# Minibinder design against the contact site A IPT/TIG domain

The target was the IPT/TIG domain of contact site A protein from Dictyostelium discoideum.

Target sequence: PTITAVSNGKFGVPTYITITGTGFTGTPVVTIGGQTCDPVIVANTASLQCQFSAQLAPGNSNFDVIVKVGGVPSTGGNGLFKYT

Starting binder: MNEYEQIIAFLKAMIAALGSGNPEQIKSIKRGVRSVRADLRVMNFPDSVFRKLDRAARSDDMKEMRSILMSILSDVKRVARARGESADGDDSSS

A model of the two together, with the target as the first chain:
């Protein structure tokens, strides 16, 4: 799978994350900065949403987003998640 | 995206997933319903919306769940517009 866009989060509140890309099939596993984003809802092969309830360290600039489909990690998601 | 737009997008994703007929997402969708319920409680939504969320969480029928979620989506859009928030889509028909 590939990632082309990730929506921004807000520090201090759970955020619903929109991930745009390709190859979103089955039941993907999503992590942001090493923390699970769940539940994951796959709208179609190019779009999924998940709820990110974990809080990452806000002093860091950007966090990697990984979507695994059938154990295969995505490309393109490095550094795409940030707090606004 | 404001909080209303995020919830609307999440609801649309759940509706789309139920429309695919793949039952493997039902557990994830029910967890998503609980997450939306918690957020809407903080946002002071009317009690009728919570009864719909509870019905969707208890349903064993994907078509029923989808229908309930479509009604909830309509309610969220209506409340967002009434509070002066942007909402995805200008849909006056339900």
């Amino acid at each position: 799978p590939t990632i082309t866009a990730v929506s921004n989060g807000k520090f201090g509140v759970p955020t619903y994350i929109t991930i745009t890309g390709t190859g979103f099939t089955g039941t993907p596993v999503v992590t942001i900065g090493g923390q699970t984003c769940d539940p994951v809802i796959v709208a179609n092969t190019a779009s999924l949403q998940c709820q990110f309830s974990a809080q990452l360290a806000p002093g860091n600039s950007n966090f990697d987003v990984i979507v695994k489909v059938g154990g295969v990690p995505s490309t393109g998601g490095n550094g795409l998640f940030k707090y606004t | 995206m404001n909080e209303y737009e995020q919830i609307i997008a999440f609801l649309k994703a759940m509706i789309a997933a139920l429309g695919s007929g793949n039952p493997e997402q039902i557990k994830s969708i029910k967890r998503g319903v609980r997450s939306v319920r918690a957020d809407l409680r903080v946002m002071n939504f009317p009690d009728s919306v919570f009864r719909k969320l509870d019905r969707a969480a208890r349903s064993d029928d994907m078509k029923e769940m989808r229908s309930i979620l479509m009604s909830i989506l309509s309610d969220v859009k209506r409340v967002a517009r009434a509070r002066g928030e942007s909402a995805d889509g200008d849909d006056s028909s339900s």

All structures and binding effects here are computed estimates that only experiments could confirm.

## Helix 1 and the surrounding positions

When F10L, A13L, A16E and E24K were introduced, the predicted complex was far weaker, with no reliable pose. In the parent sequence, helix 1 had laid F10 against target Y16, I41, Q49 and C50, A13 against I41 and Q49, and A16 against A43, while loop residue E24 grazed target T27. Reshaping that largely nonpolar contact may have spoiled the fit.

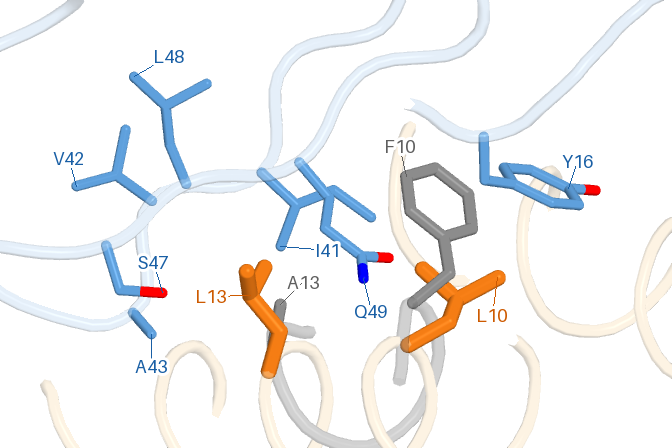
F10L and A13L near target Y16, I41 and Q49, with old side chains gray, new ones orange and target residues blue. Only one of the repeated predictions is pictured each time, with dashes for its possible hydrogen bonds; the discussion ignores those that don't recur across predictions.

Taken alone, K77R was predicted to bind about as tightly as the parent sequence. This helix 4 position kept its charge, and neither side chain steadily reached the target.

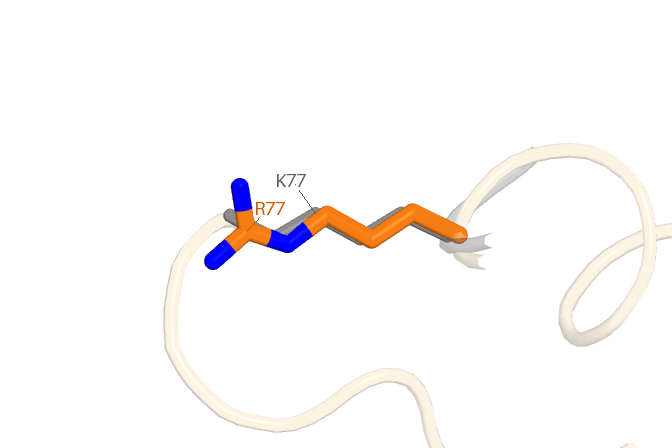
K77R, with no target residue close enough to draw.

Following I7K, M14A, A17V and S28D, predicted binding was severely impaired and the pose uncertain. On helix 1, I7 had rested on target Y16 and M14 on I41. A17 and helix 2's S28 had only skimmed the strand around target I41. Lost hydrophobic cover was a plausible cause.

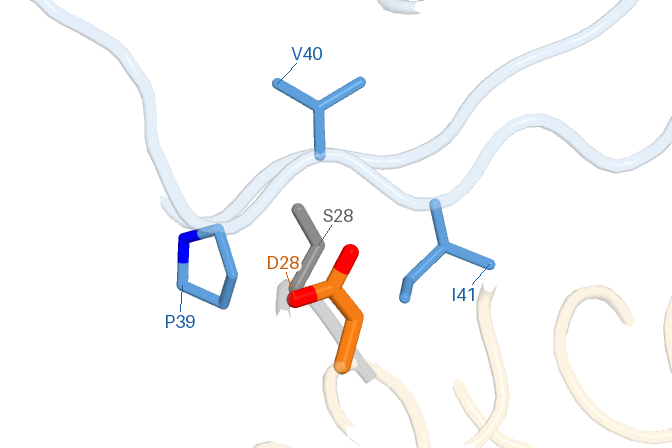
S28D beside target P39, V40 and I41.

With E24N, the modelled binder gripped about the same. The loop residue still brushed target T27, and now G26, so its charge seemed dispensable.

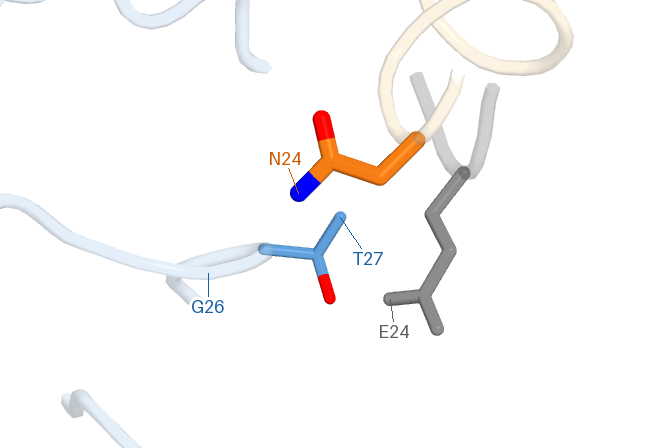
E24N beside target G26 and T27.

## The helices over target Y16 and I41

The next candidate combined Q6E, A9T, A16M and S28N, and was a tighter predicted binder. On helix 1, E6 traded a hydrogen bond to the target Y16 backbone for a salt bridge with target K10. T9 stayed peripheral, and M16 kept the contact with target A43. On helix 2, N28 reached target P39 and hydrogen bonded to the V40 backbone. The new polar pairings may have helped, though no change was isolated. All four entered the parent sequence.

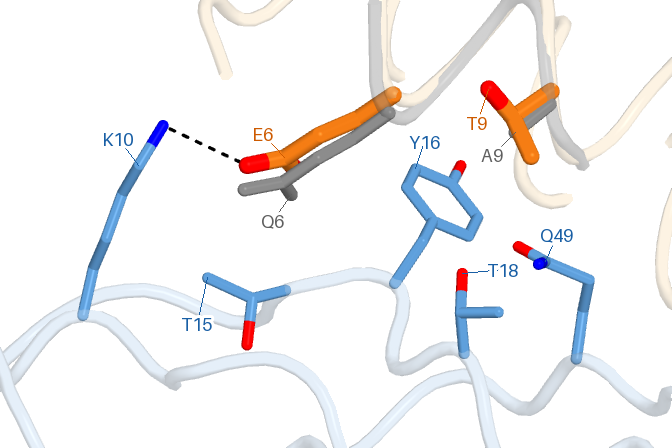
Q6E and A9T near target K10, Y16, T18 and Q49.

The A13R change hurt predicted binding badly. Arginine reached target A43 and hydrogen bonded to S47, but gave up alanine's contact with I41, and binder E6 and S35 lost contacts with target Y16. The long, charged side chain probably disturbed the seating of both helices.

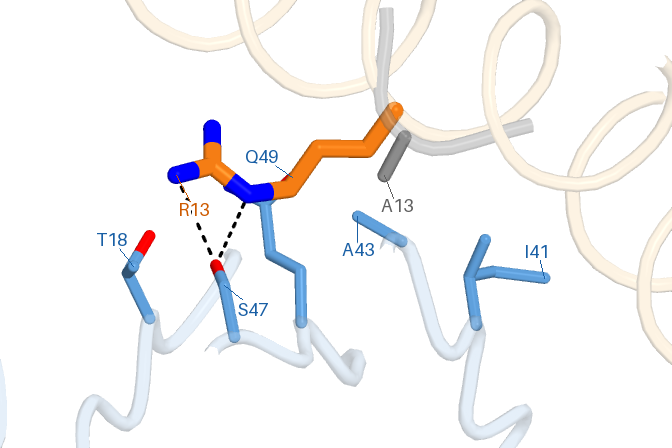
A13R among target I41, A43, S47 and Q49.

When D39V was introduced, the modelled complex was tighter. This helix 2 residue stopped hydrogen bonding to target Y16 but stayed against it, and the side chain of binder S35 gained a hydrogen bond there. A nonpolar group likely suited the ring better than a carboxylate, which is costly to bury. V39 joined the parent sequence.

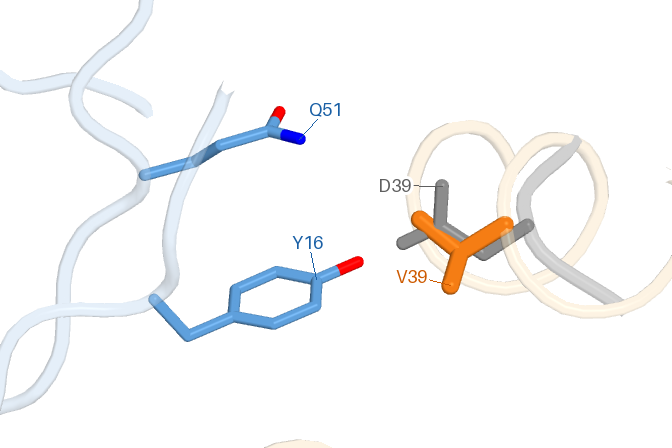
D39V beside target Y16 and Q51.

Taken together, A17L, E24T, Q25Y and S93D were predicted to bind far less tightly, and gave no dependable pose. Q25 on helix 2 had hydrogen bonded to the target V42 backbone, which a bulky ring might not manage. A17 had sat near target I41, E24 had touched target G26, and S93 had no lasting contact.

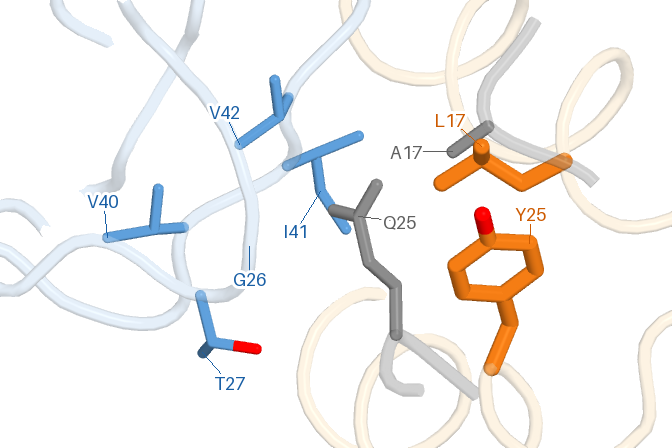
Q25Y and A17L near target V40, I41 and V42.

Following I7T, L73V, S74N and S92Y, the complex showed improved predicted binding. Position 7 only grazed target Y16 before and after, and the others, in helix 4 and the tail, made no steady contact. Binder E6 even slipped off target Y16, so the contacts did not explain the gain. All four were carried into the parent sequence.

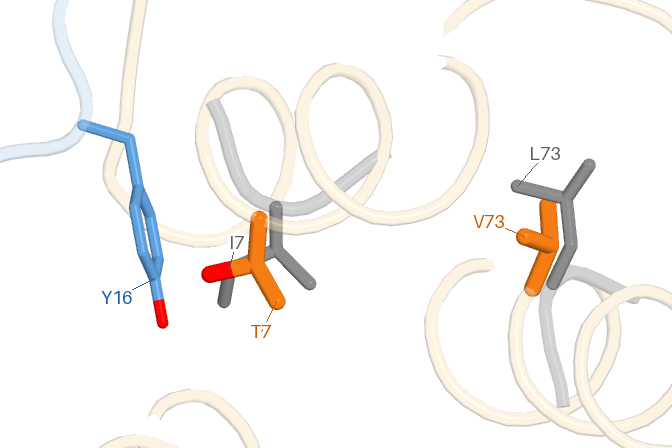
I7T and L73V, with target Y16.

## Contacts along the target's D38–A43 strand

With A13Q, A17R, Q25K and R31Q, the modelled binder gripped far worse and could not be placed reliably. Larger polar residues replaced the helix 1 alanines beside target I41. Helix 2 gave up Q25, the partner of target V42, and R31, which had formed a salt bridge with target D38. Any of these could have contributed.

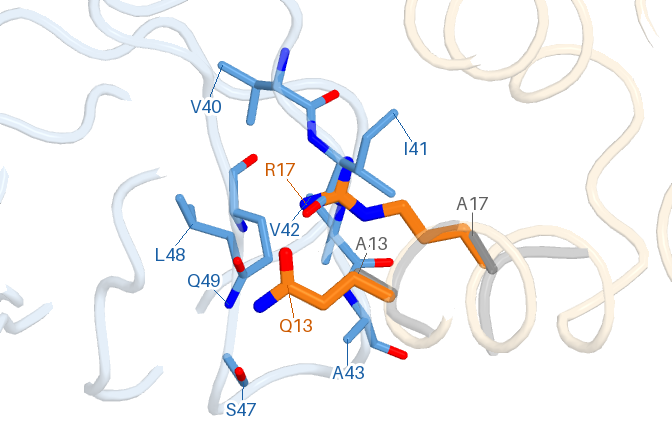
A13Q and A17R overlaid on the earlier pose, near target I41, V42, A43 and Q49.

The candidate with T9Q, F10Q, M16S and Q25F was a far looser predicted binder, with no settled pose. T9 had been peripheral, but F10 and M16 had covered target I41 and A43. Making them polar, while removing the amide that bonded to target V42, probably cost too much.

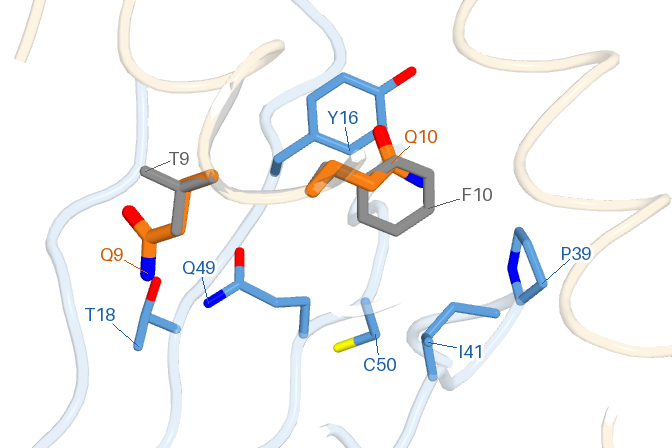
F10Q and T9Q overlaid on the earlier pose, near target Y16, T18, I41 and Q49.

The E6H, A13G, E24R and S35T changes hurt predicted binding greatly. H6 exchanged the target K10 salt bridge for a hydrogen bond to T15, and R24 left target G26. T35 kept its hydrogen bond to target Q51 but not to Y16. G13 scarcely met target I41, and glycine can also destabilize a helix.

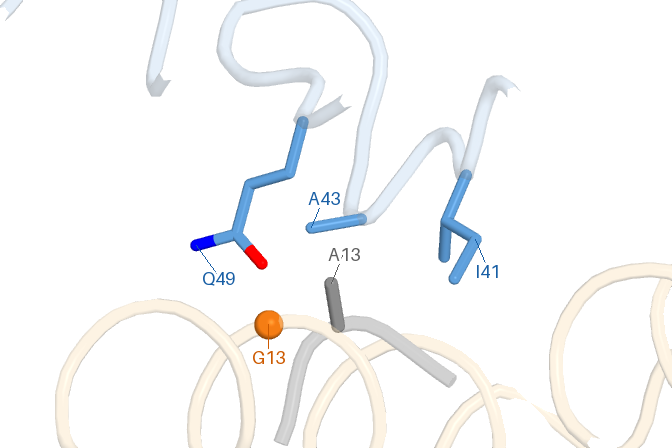
A13G near target I41, A43 and Q49.

When Q25H was introduced, the predicted complex was weaker. Histidine only skimmed target G26 and V42, losing both the backbone hydrogen bond and the close fit at V42. Glutamine's flexible amide apparently reached that backbone better than a ring could.

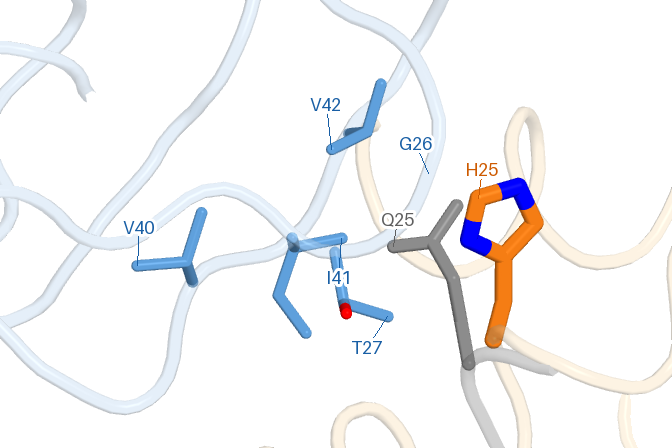
Q25H near target G26, I41 and V42.

## Binder position 10 and the rim

As a set, F10V, M16I, E24H and S35T were predicted to bind far less tightly, with no trustworthy pose. The replaced residues had met target Y16, I41, A43, G26 and Q51. Valine, isoleucine and threonine all branch close to the backbone, which may have strained the helices or their fit.

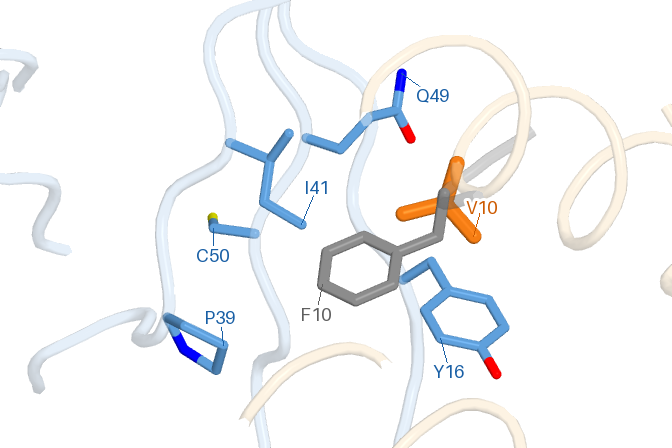
F10V among target Y16, I41, Q49 and C50.

Following T9I, F10Y, E24Q and R31K, predicted binding was heavily impaired. I9 settled against target Q49, Q24 touched target G26 and T27, and Y10 kept phenylalanine's contacts while hydrogen bonding to the target P39 backbone. However, K31 lost the salt bridge to target D38, and binder A13 left target Q49. Those losses, or burying a hydroxyl, may have outweighed the additions.

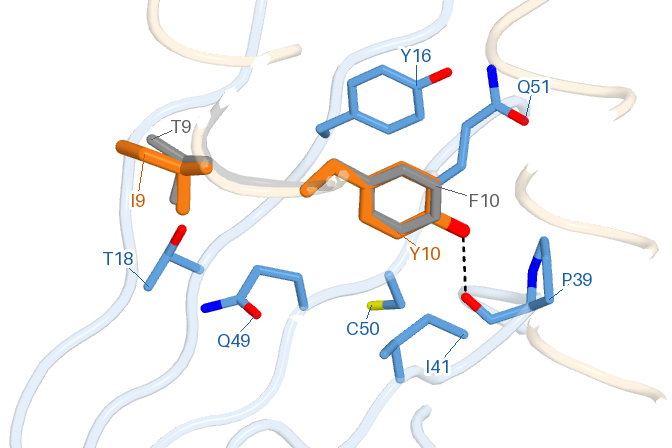
F10Y and T9I near target Y16, P39, I41 and Q49.

With E3Q, T9I, E24G and V33A, the modelled binder gripped far worse. Q3 stayed marginal near target K10, I9 again met target Q49, and G24 drew away from target G26. Position 33 on helix 2 made no steady contact either way. These modest shifts left the drop unexplained.

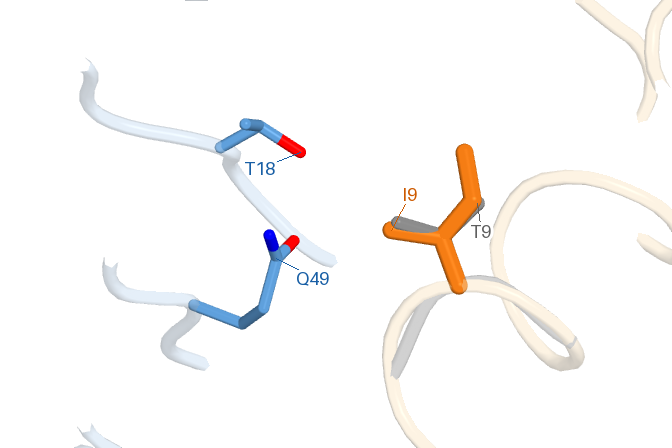
T9I beside target T18 and Q49.

The next candidate carried only F10L and was predicted to bind about as tightly as the parent sequence, which was kept. Leucine held target Y16 but lost I41, Q49 and C50. Hydrophobic contact with Y16 may have been what counted most, and F10L alone probably did not explain the first candidate's result, though the background differed.

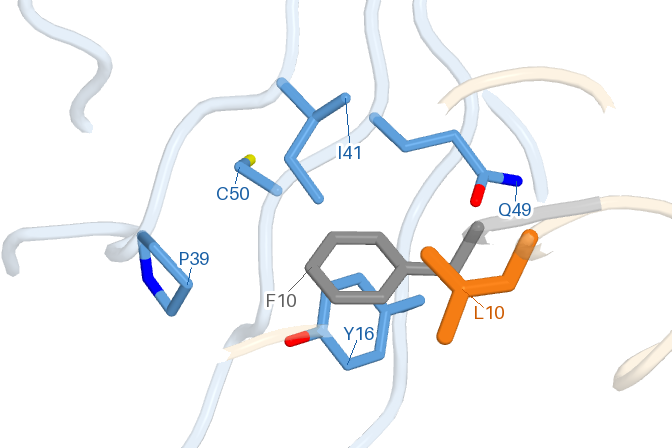
F10L among target Y16, I41, Q49 and C50.

The E6D, T9V, M16A and E24F changes hurt predicted binding. V9 remained peripheral, A16 still met target A43, and F24 lay against target G26 and T27. D6 kept the charge but lost the target K10 salt bridge, suggesting that glutamate's extra reach mattered.

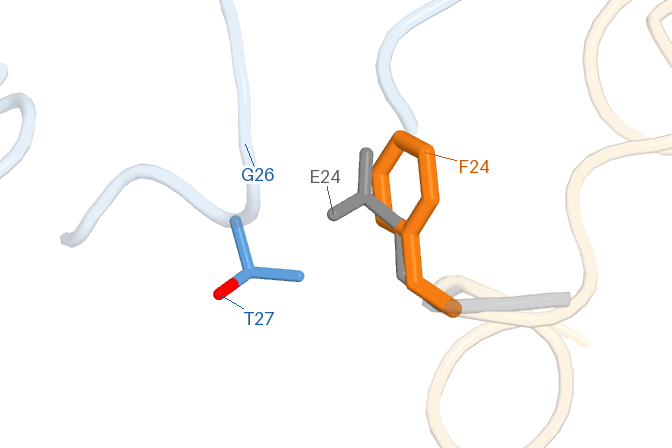
E24F beside target G26 and T27.

When E6Y, Q25M, R31Q and V36P were introduced, the predicted complex was far weaker and adopted a different pose. Y6 moved from target K10 to A5, V6, S7 and T18. M25 and Q31 lost their links to target V42 and D38, and P36 lost the backbone hydrogen bond to target Y16. Proline may also have distorted helix 2.

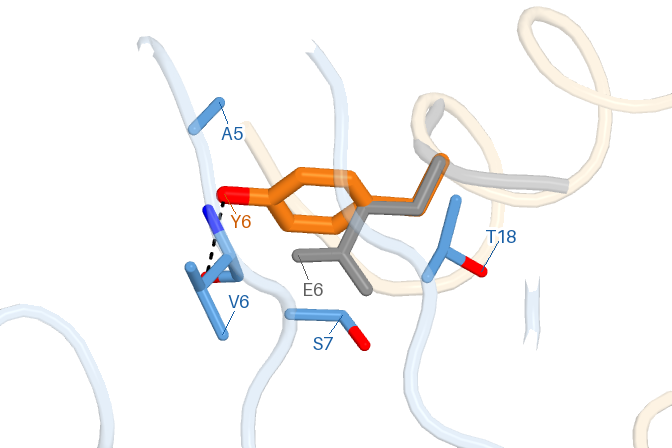
E6Y near target A5, V6, S7 and T18, with the old binder laid onto the new pose.

## What this target wants

The best design carried Q6E, I7T, A9T, A16M, S28N, D39V, L73V, S74N and S92Y. It was predicted to bind far better than the start, with a confidently modelled interface.

Final binder: MNEYEETITFLKAMIMALGSGNPEQIKNIKRGVRSVRAVLRVMNFPDSVFRKLDRAARSDDMKEMRSILMSIVNDVKRVARARGESADGDDYSS

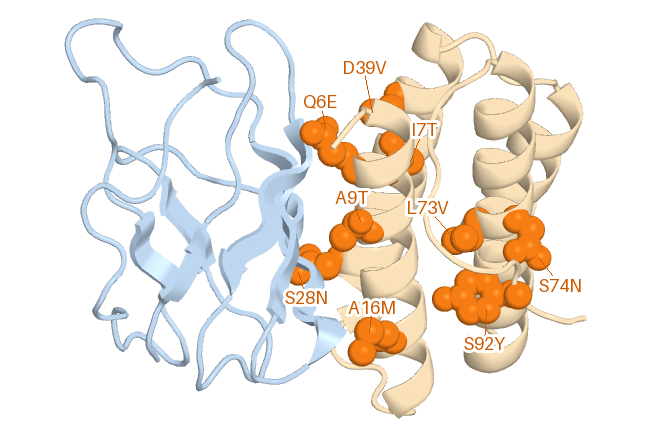
The final complex, with the target pale blue, the binder pale orange and changed side chains as orange spheres.

The predictions favored nonpolar cover over target Y16, I41 and A43: phenylalanine or leucine at binder position 10, valine at 39, alanine at 13, and methionine at 14 and 16. Around it they favored polar partners with the right reach: binder E6 for target K10, R31 for D38, Q25 and N28 for the V42 and V40 backbones, and S35 for Y16 and Q51. The backbone of binder V36 also bonded to target Y16.

Single changes supported the choices at 10, 13, 25 and 39, while the rest relied on grouped changes and modelled contacts. The predictions argued against replacing A13 or Q25, since every candidate that did so fared worse, and more tentatively against losing either salt bridge or putting proline in helix 2. Added contacts alone did not guarantee better predicted binding.